# Reshaping a nanobody against a STAS domain protein

The target was a STAS domain protein from Methanoregulaceae: MELQCENRGEIRVVRVSGRIDSSNADEFSRDIRRVITGGSRQLLLDFAGVPYINSAGLRAVLVAAKSLKMPGDRCVICGLSPEVKEIFELAGFMNILRTYPSVDDAITHW

The starting nanobody, numbered sequentially along its chain, was: QVKLEESGGGSVQTGGSLRLTCAASGRTSNIAVMGWFRQAPGKEREFVSGIILDFGYTGYADSVKGRFTISRDNAKNTVDLQMNSLKPEDTAIYYCAARESLSSSDGGTYKTYWGQGTQVTVSS

Predicted starting complex, target first:
Amino acid sequence: MELQCENRGEIRVVRVSGRIDSSNADEFSRDIRRVITGGSRQLLLDFAGVPYINSAGLRAVLVAAKSLKMPGDRCVICGLSPEVKEIFELAGFMNILRTYPSVDDAITHW
Amino acid sequence: QVKLEESGGGSVQTGGSLRLTCAASGRTSNIAVMGWFRQAPGKEREFVSGIILDFGYTGYADSVKGRFTISRDNAKNTVDLQMNSLKPEDTAIYYCAARESLSSSDGGTYKTYWGQGTQVTVSS
Repeated sequence: MELQCENRGEIRVVRVSGRIDSSNADEFSRDIRRVITGGSRQLLLDFAGVPYINSAGLRAVLVAAKSLKMPGDRCVICGLSPEVKEIFELAGFMNILRTYPSVDDAITHW
Repeated sequence: QVKLEESGGGSVQTGGSLRLTCAASGRTSNIAVMGWFRQAPGKEREFVSGIILDFGYTGYADSVKGRFTISRDNAKNTVDLQMNSLKPEDTAIYYCAARESLSSSDGGTYKTYWGQGTQVTVSS
């Protein structure tokens, strides 16, 4: 699992590649927290390269979303595969996170 | 394989309460999330509530938040939905769903398991 970060204006785009499982979920959580504590208030998580996420990975996403709770903060996800999207839907994450098909779609509708 | 059985459905008056139970049996150790969807006649199936079994996070659709409570019983492998302050618009078939967090044994596709559904009818 690898993270690649870039800025699109004020939006911090974090591209996640690979499986999020028990071997790396803590690292994933720490890396996302580091991006947020580094001052990013507009966070876009690009999951196009994520074929699998476990419960610990879901927890990390939830913590990230709740960390951006101030007015004007935003945490958005894009690129969810059908399989990962079903897990997000059943867990109720669609009620707390906006999702888009791609980075460009998310930025266009920011 | 995982099998889901719903119970607790029925008819009540507006303002009444019902408790639905979903019992999971079979190879349940790989289930990460369980929850409820509902489908009214002529409408699309919609999310109602879910729970992440590992750490107990609960999610709710806005239309039921504050009225419905999802809970789990690890010893019985059950998930309950307590439905209070029921309204006629809550009338639907309620389906239990369970989602695996690991690759399926049949080729790497994750499986979602569904119950047969239980009817809830709320009269005015």

Every structure and outcome here was a computed prediction, not a laboratory measurement.

## CDR2 and CDR3 contacts

The first variant changed binder phenylalanine 55 to leucine, tyrosine 57 to lysine and tyrosine 110 to phenylalanine. On the target, Phe55 had touched Ser55 and Arg59, Tyr57 had covered Leu62 and Phe93, and Tyr110 had met Tyr52 and Glu83 while hydrogen-bonding to the Pro51 backbone. The variant was predicted to perform far worse than the starting design. No reliable pose emerged, leaving the cause unresolved.

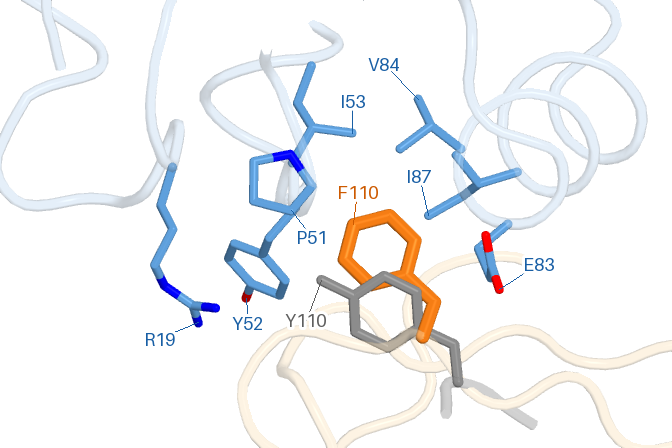
Tyrosine 110 to phenylalanine near target Pro51, Tyr52 and Glu83, with the old side chain gray, the new orange and target residues blue. Each close-up shows one of several predicted models, with close polar atoms joined by dashes; a bond that most other predictions lack is treated as absent in the text.

Tyrosine 57 to leucine, alone, replaced the binder's ring against target Leu62 and Phe93. The computed verdict was a large impairment, without a trustworthy pose. Hydrophobic character alone apparently could not replace tyrosine.

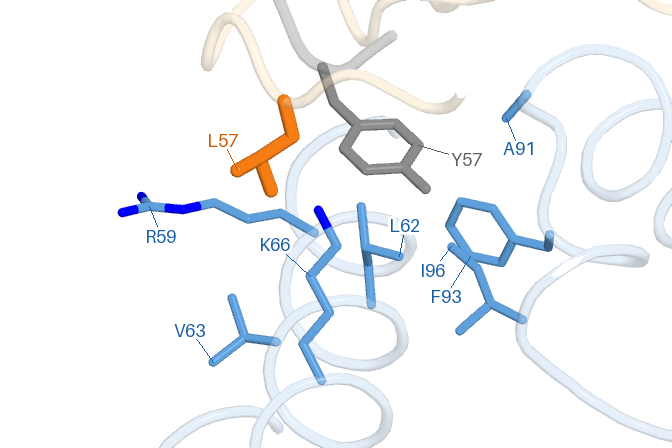
Tyrosine 57 to leucine near target Leu62 and Phe93.

Next came aspartate 54 to asparagine, tyrosine 57 to phenylalanine and threonine 112 to asparagine. Asp54 and Thr112 had hydrogen-bonded to target Ser55 and Glu86, respectively. Predicted engagement faded. Phe57 kept tyrosine's packing partners and Asn112 kept its bond, but Asn54 lost the bond to Ser55, one possible cause. The starting sequence remained the working design.

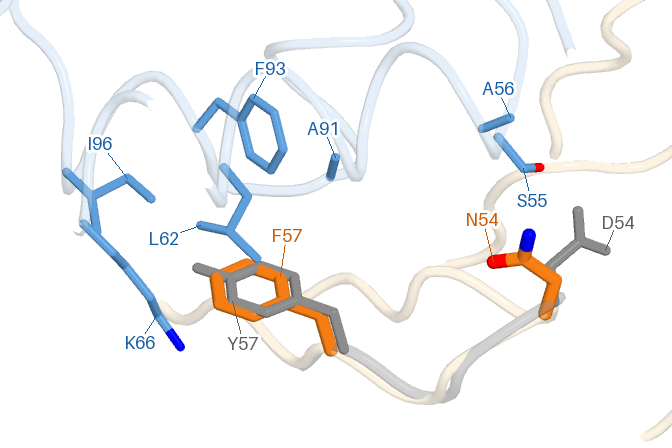
Tyrosine 57 to phenylalanine and aspartate 54 to asparagine near target Ser55, Leu62 and Phe93.

## Around target Ile87 and Leu90

Alanine 32 to leucine enlarged a CDR1 residue that had only grazed target Ser55. This variant was predicted to perform better and became the working design. Leu32 reached target Ser55, Leu58 and Ile87, probably filling hydrophobic space that alanine had left open. Binder Tyr110 also gained contact with Ile87 and a hydrogen bond to the target's Ile53 backbone.

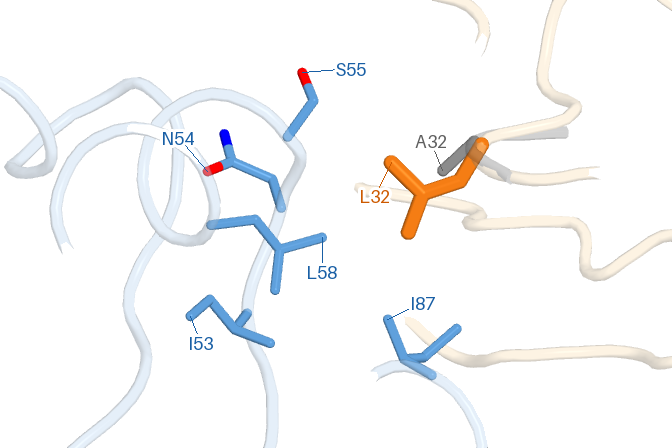
Alanine 32 to leucine near target Ser55, Leu58 and Ile87.

Threonine 112 to serine removed a methyl group from a CDR3 residue hydrogen-bonded to target Glu86. The predicted verdict was improvement, and the substitution was kept. The bond survived, while binder Arg99 gained contact with target Leu90 and lost its bond to the Glu83 backbone. The smaller residue may have let its neighbors settle more comfortably.

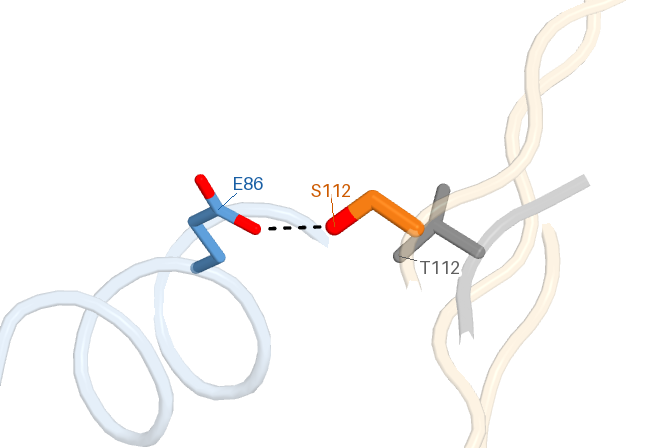
Threonine 112 to serine beside target Glu86.

Leucine 32 to methionine came with glycine 50 to serine and leucine 102 to valine. Leu32 had rested against target Ser55 and Ile87, while Gly50 had skimmed target Leu90 and Leu102 target Tyr52. Modelled engagement fell sharply. Met32 added target Asn54 and Ser50 bonded to the Leu90 backbone, but framework Phe47 lost target Glu89 and Leu90. That lost packing may have outweighed the gains.

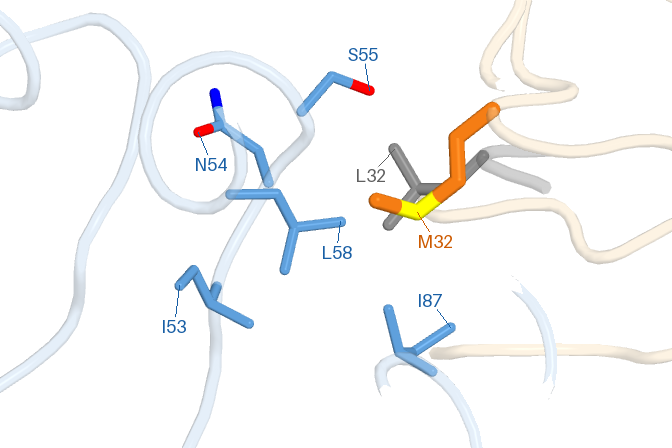
Leucine 32 to methionine near target Asn54, Ser55 and Ile87.

Another variant combined methionine 34 to tryptophan, glycine 59 to asparagine and serine 103 to threonine. Their target contacts had been faint: Met34 with Leu90, Gly59 with Ala91 and Gly92, and Ser103 with Arg19 and Tyr52. Predicted performance was far worse. Asn59 bonded to the Gly92 backbone, but binder Phe47 and Ala97 both lost Leu90, again suggesting a costly disturbance of packing.

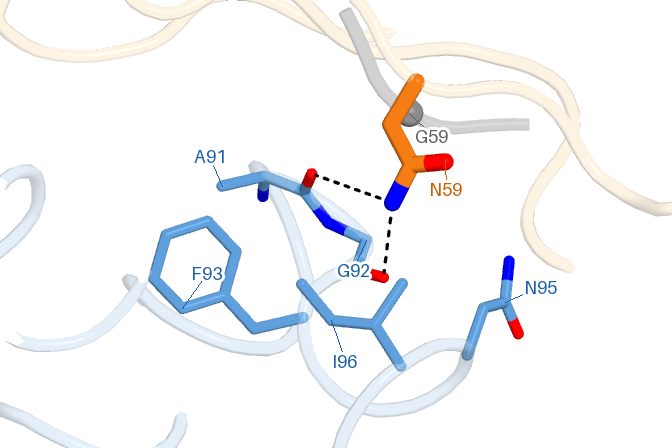
Glycine 59 to asparagine near target Ala91 and Gly92.

Glycine 35 to leucine added bulk where CDR1 had just brushed target Leu90. The computed result was severe impairment. The binder could not be placed reliably, so crowding was only a plausible guess.

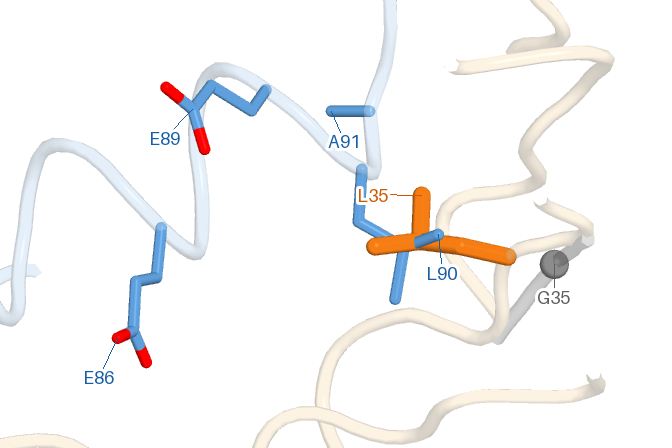
Glycine 35 to leucine, laid onto the earlier pose, near target Glu89 and Leu90.

## The loops facing target Arg19, Tyr52 and Arg59

Leucine 102 to valine, now alone, shortened a CDR3 residue in marginal contact with target Tyr52. Predicted engagement held steady, and the working design stayed unchanged. Val102 remained peripheral, and new hydrogen bonds from the surrounding loop to target Arg19 brought no evident benefit.

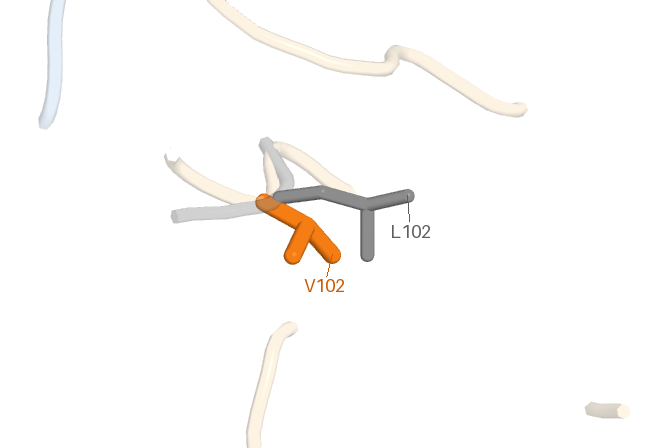
Leucine 102 to valine, with no target residue close enough to draw.

Phenylalanine 55 to isoleucine accompanied serine 101 to threonine and serine 103 to glycine. On the target, Phe55 had contacted Ser55 and Arg59, Ser101 had met Tyr52, and Ser103 had grazed Arg19 and Tyr52. The variant was predicted to perform on par and was not adopted. Ile55 retained Arg59 and Thr101 retained Tyr52, which perhaps sufficed, while Gly103 made no lasting contact.

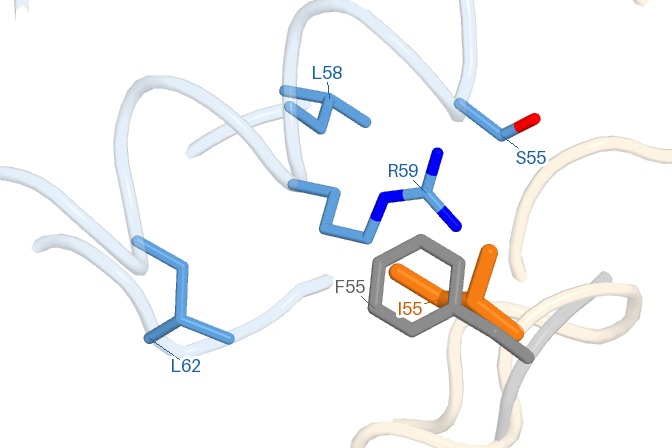
Phenylalanine 55 to isoleucine near target Ser55 and Arg59.

Phenylalanine 55 to threonine removed the same ring, alongside glycine 59 to threonine and serine 104 to tryptophan. Gly59 had lain near target Ala91 and Gly92, and Ser104 near target Arg19. The predicted verdict was a large impairment, with no dependable pose to explain it.

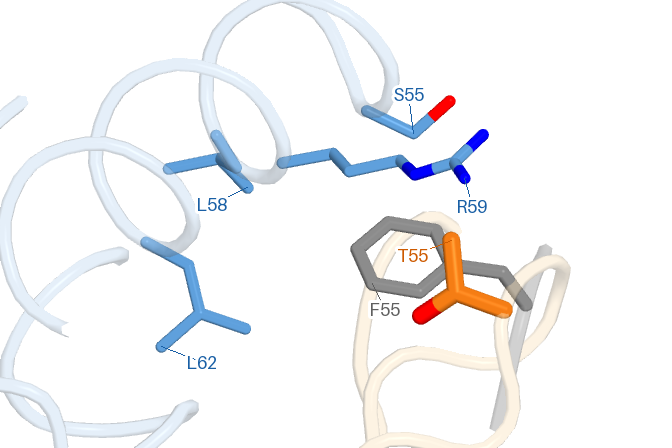
Phenylalanine 55 to threonine near target Ser55 and Arg59.

Within CDR3, leucine 102 to valine was joined by serine 104 to threonine and glycine 108 to proline. Leu102 had lightly touched target Tyr52, Ser104 target Arg19, and Gly108 both. Predicted engagement intensified, and all three substitutions were carried forward. Pro108 nestled against both target residues, and its backbone and that of binder Asp106 hydrogen-bonded to Arg19. Val102 and Thr104 made no steady contact. Proline may have supplied a packing surface and a stiffer loop, although it was never tested alone.

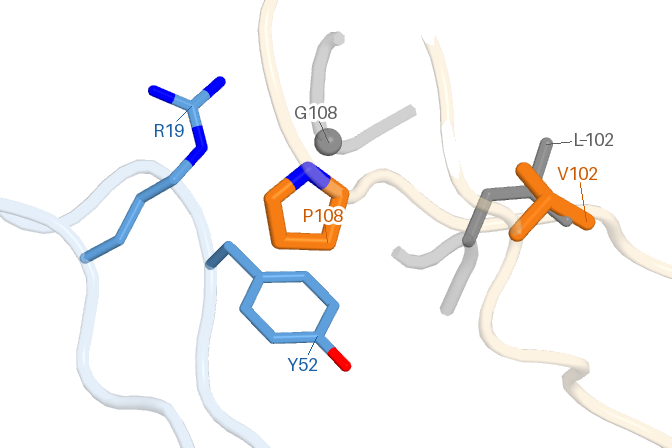
Glycine 108 to proline and leucine 102 to valine, with target Arg19 and Tyr52.

Glycine 59 to tyrosine came with aspartate 106 to glutamine and threonine 109 to tyrosine. Gly59 had skimmed target Ala91 and Gly92, the Asp106 backbone had bonded to target Arg19, and Thr109 had brushed target Tyr52. Computed performance was far below the working design's. Tyr59 reached target Ile96, but Gln106 and Tyr109 held no steady contacts. Binder Phe47 also lost its packing against Glu89, and Pro108 against Arg19, so either region might have been responsible.

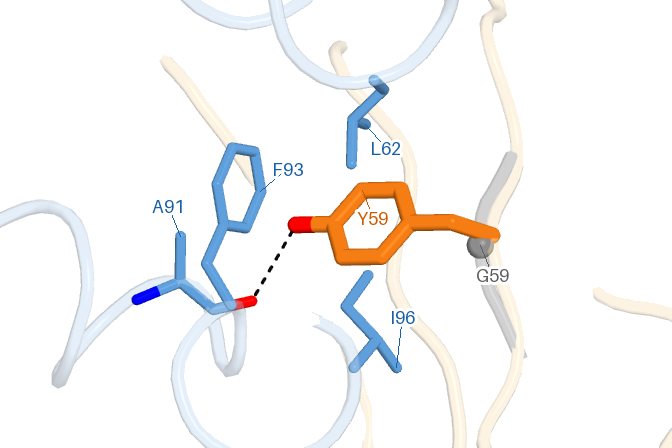
Glycine 59 to tyrosine near target Ala91 and Ile96, with the old binder laid onto the new pose.

## Along target Glu86 to Phe93

Valine 33 to isoleucine extended a CDR1 side chain lying against target Leu90 and Ala91. Expected engagement remained steady, and valine stayed. Ile33 kept both contacts and added target Ile87, suggesting room for extra bulk but little reward.

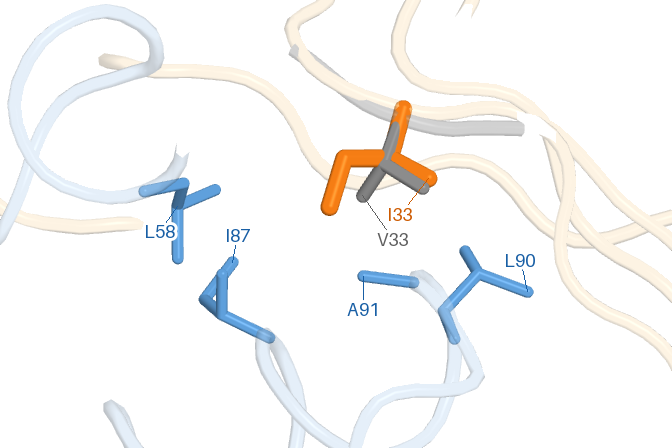
Valine 33 to isoleucine near target Ile87, Leu90 and Ala91.

Arginine 99 to lysine altered a CDR3 residue that had formed a salt bridge with target Glu86 and touched Ile87 and Leu90. The predicted verdict was essentially no change, so arginine remained. Lys99 kept the bridge and the Ile87 contact, although binder Ser112 lost its bond to Glu86. A long, positive side chain seemed sufficient.

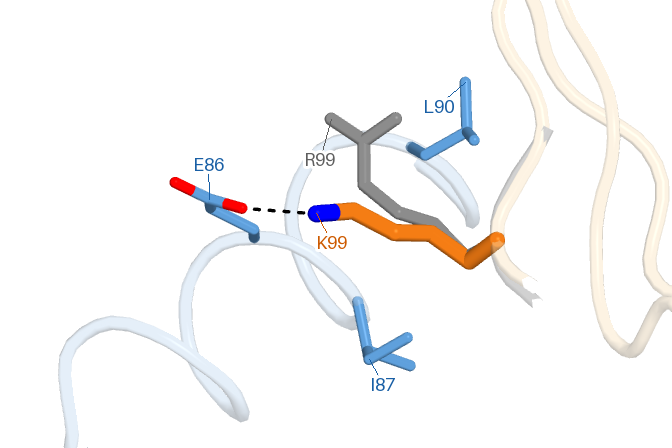
Arginine 99 to lysine near target Glu86, Ile87 and Leu90.

Glycine 35 to proline was combined with tyrosine 57 to arginine and serine 101 to threonine. On the target, Gly35 had grazed Leu90, Tyr57 had covered Leu62 and Phe93, and Ser101 had hydrogen-bonded to Tyr52. Modelled engagement weakened. Pro35 pressed against Leu90, and Arg57 kept tyrosine's partners while bonding to the target's Ala91 and Gly92 backbones. However, Arg57 approached the likewise positive target Lys66, Thr101 lacked serine's bond, and binder Phe47 lost target Glu89 and Gly92. Any of these could have contributed.

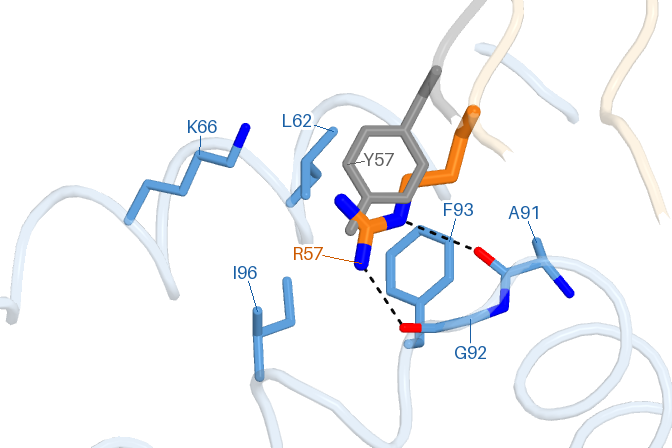
Tyrosine 57 to arginine near target Leu62, Lys66 and Phe93.

Alanine 97 to tryptophan enlarged a CDR3 residue already resting on target Leu90. The variant was predicted to perform far worse. Trp97 still touched Leu90, but binder Phe47 lost target Glu89 and Gly92, and Tyr110 lost target Val84. The bulky ring probably pushed neighboring contacts apart.

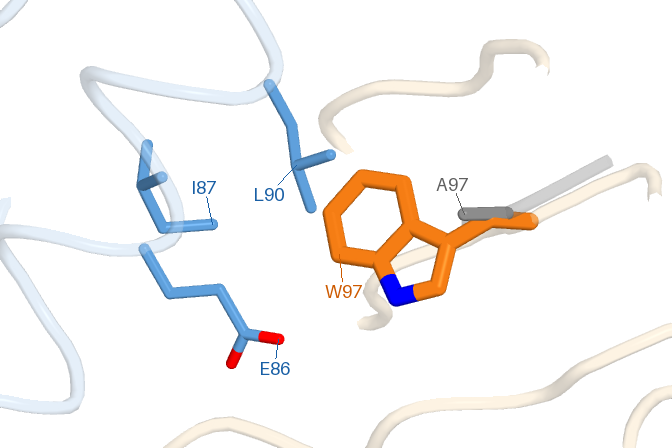
Alanine 97 to tryptophan near target Glu86, Ile87 and Leu90.

## The whole interface

The best design carried alanine 32 to leucine, leucine 102 to valine, serine 104 to threonine, glycine 108 to proline and threonine 112 to serine. It was predicted to perform far better than the start, with a confidently modelled interface.

Its sequence was: QVKLEESGGGSVQTGGSLRLTCAASGRTSNILVMGWFRQAPGKEREFVSGIILDFGYTGYADSVKGRFTISRDNAKNTVDLQMNSLKPEDTAIYYCAARESVSTSDGPTYKSYWGQGTQVTVSS

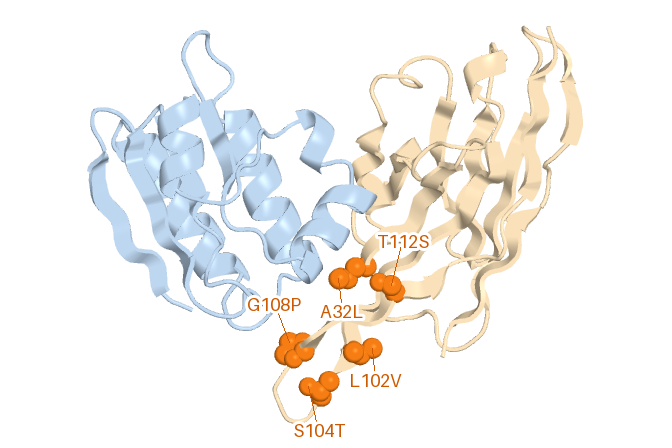
The final complex, with the target pale blue, the binder pale orange and the substituted side chains as orange spheres.

The predictions favored a hydrophobic center, with binder Val33, Phe37, Phe47 and Ala97 around target Leu90, and binder Ile52 and Tyr57 against target Phe93. Leucine at binder position 32 and serine at 112 each helped individually. Around that center, the preferred design offered a positive residue at 99 for target Glu86, Asp54 for target Ser55, Tyr110 against target Tyr52, and a Pro108-containing loop beside target Arg19. Isoleucine appeared tolerable at binder positions 33 and 55.

The predictions argued against bulk at binder positions 35 and 97 and against replacing Tyr57. Every variant replacing binder Gly59 also fared badly, though always alongside other substitutions. A recurring warning was binder Phe47 parting from target Glu89: whenever that happened, predicted binding worsened despite new contacts elsewhere.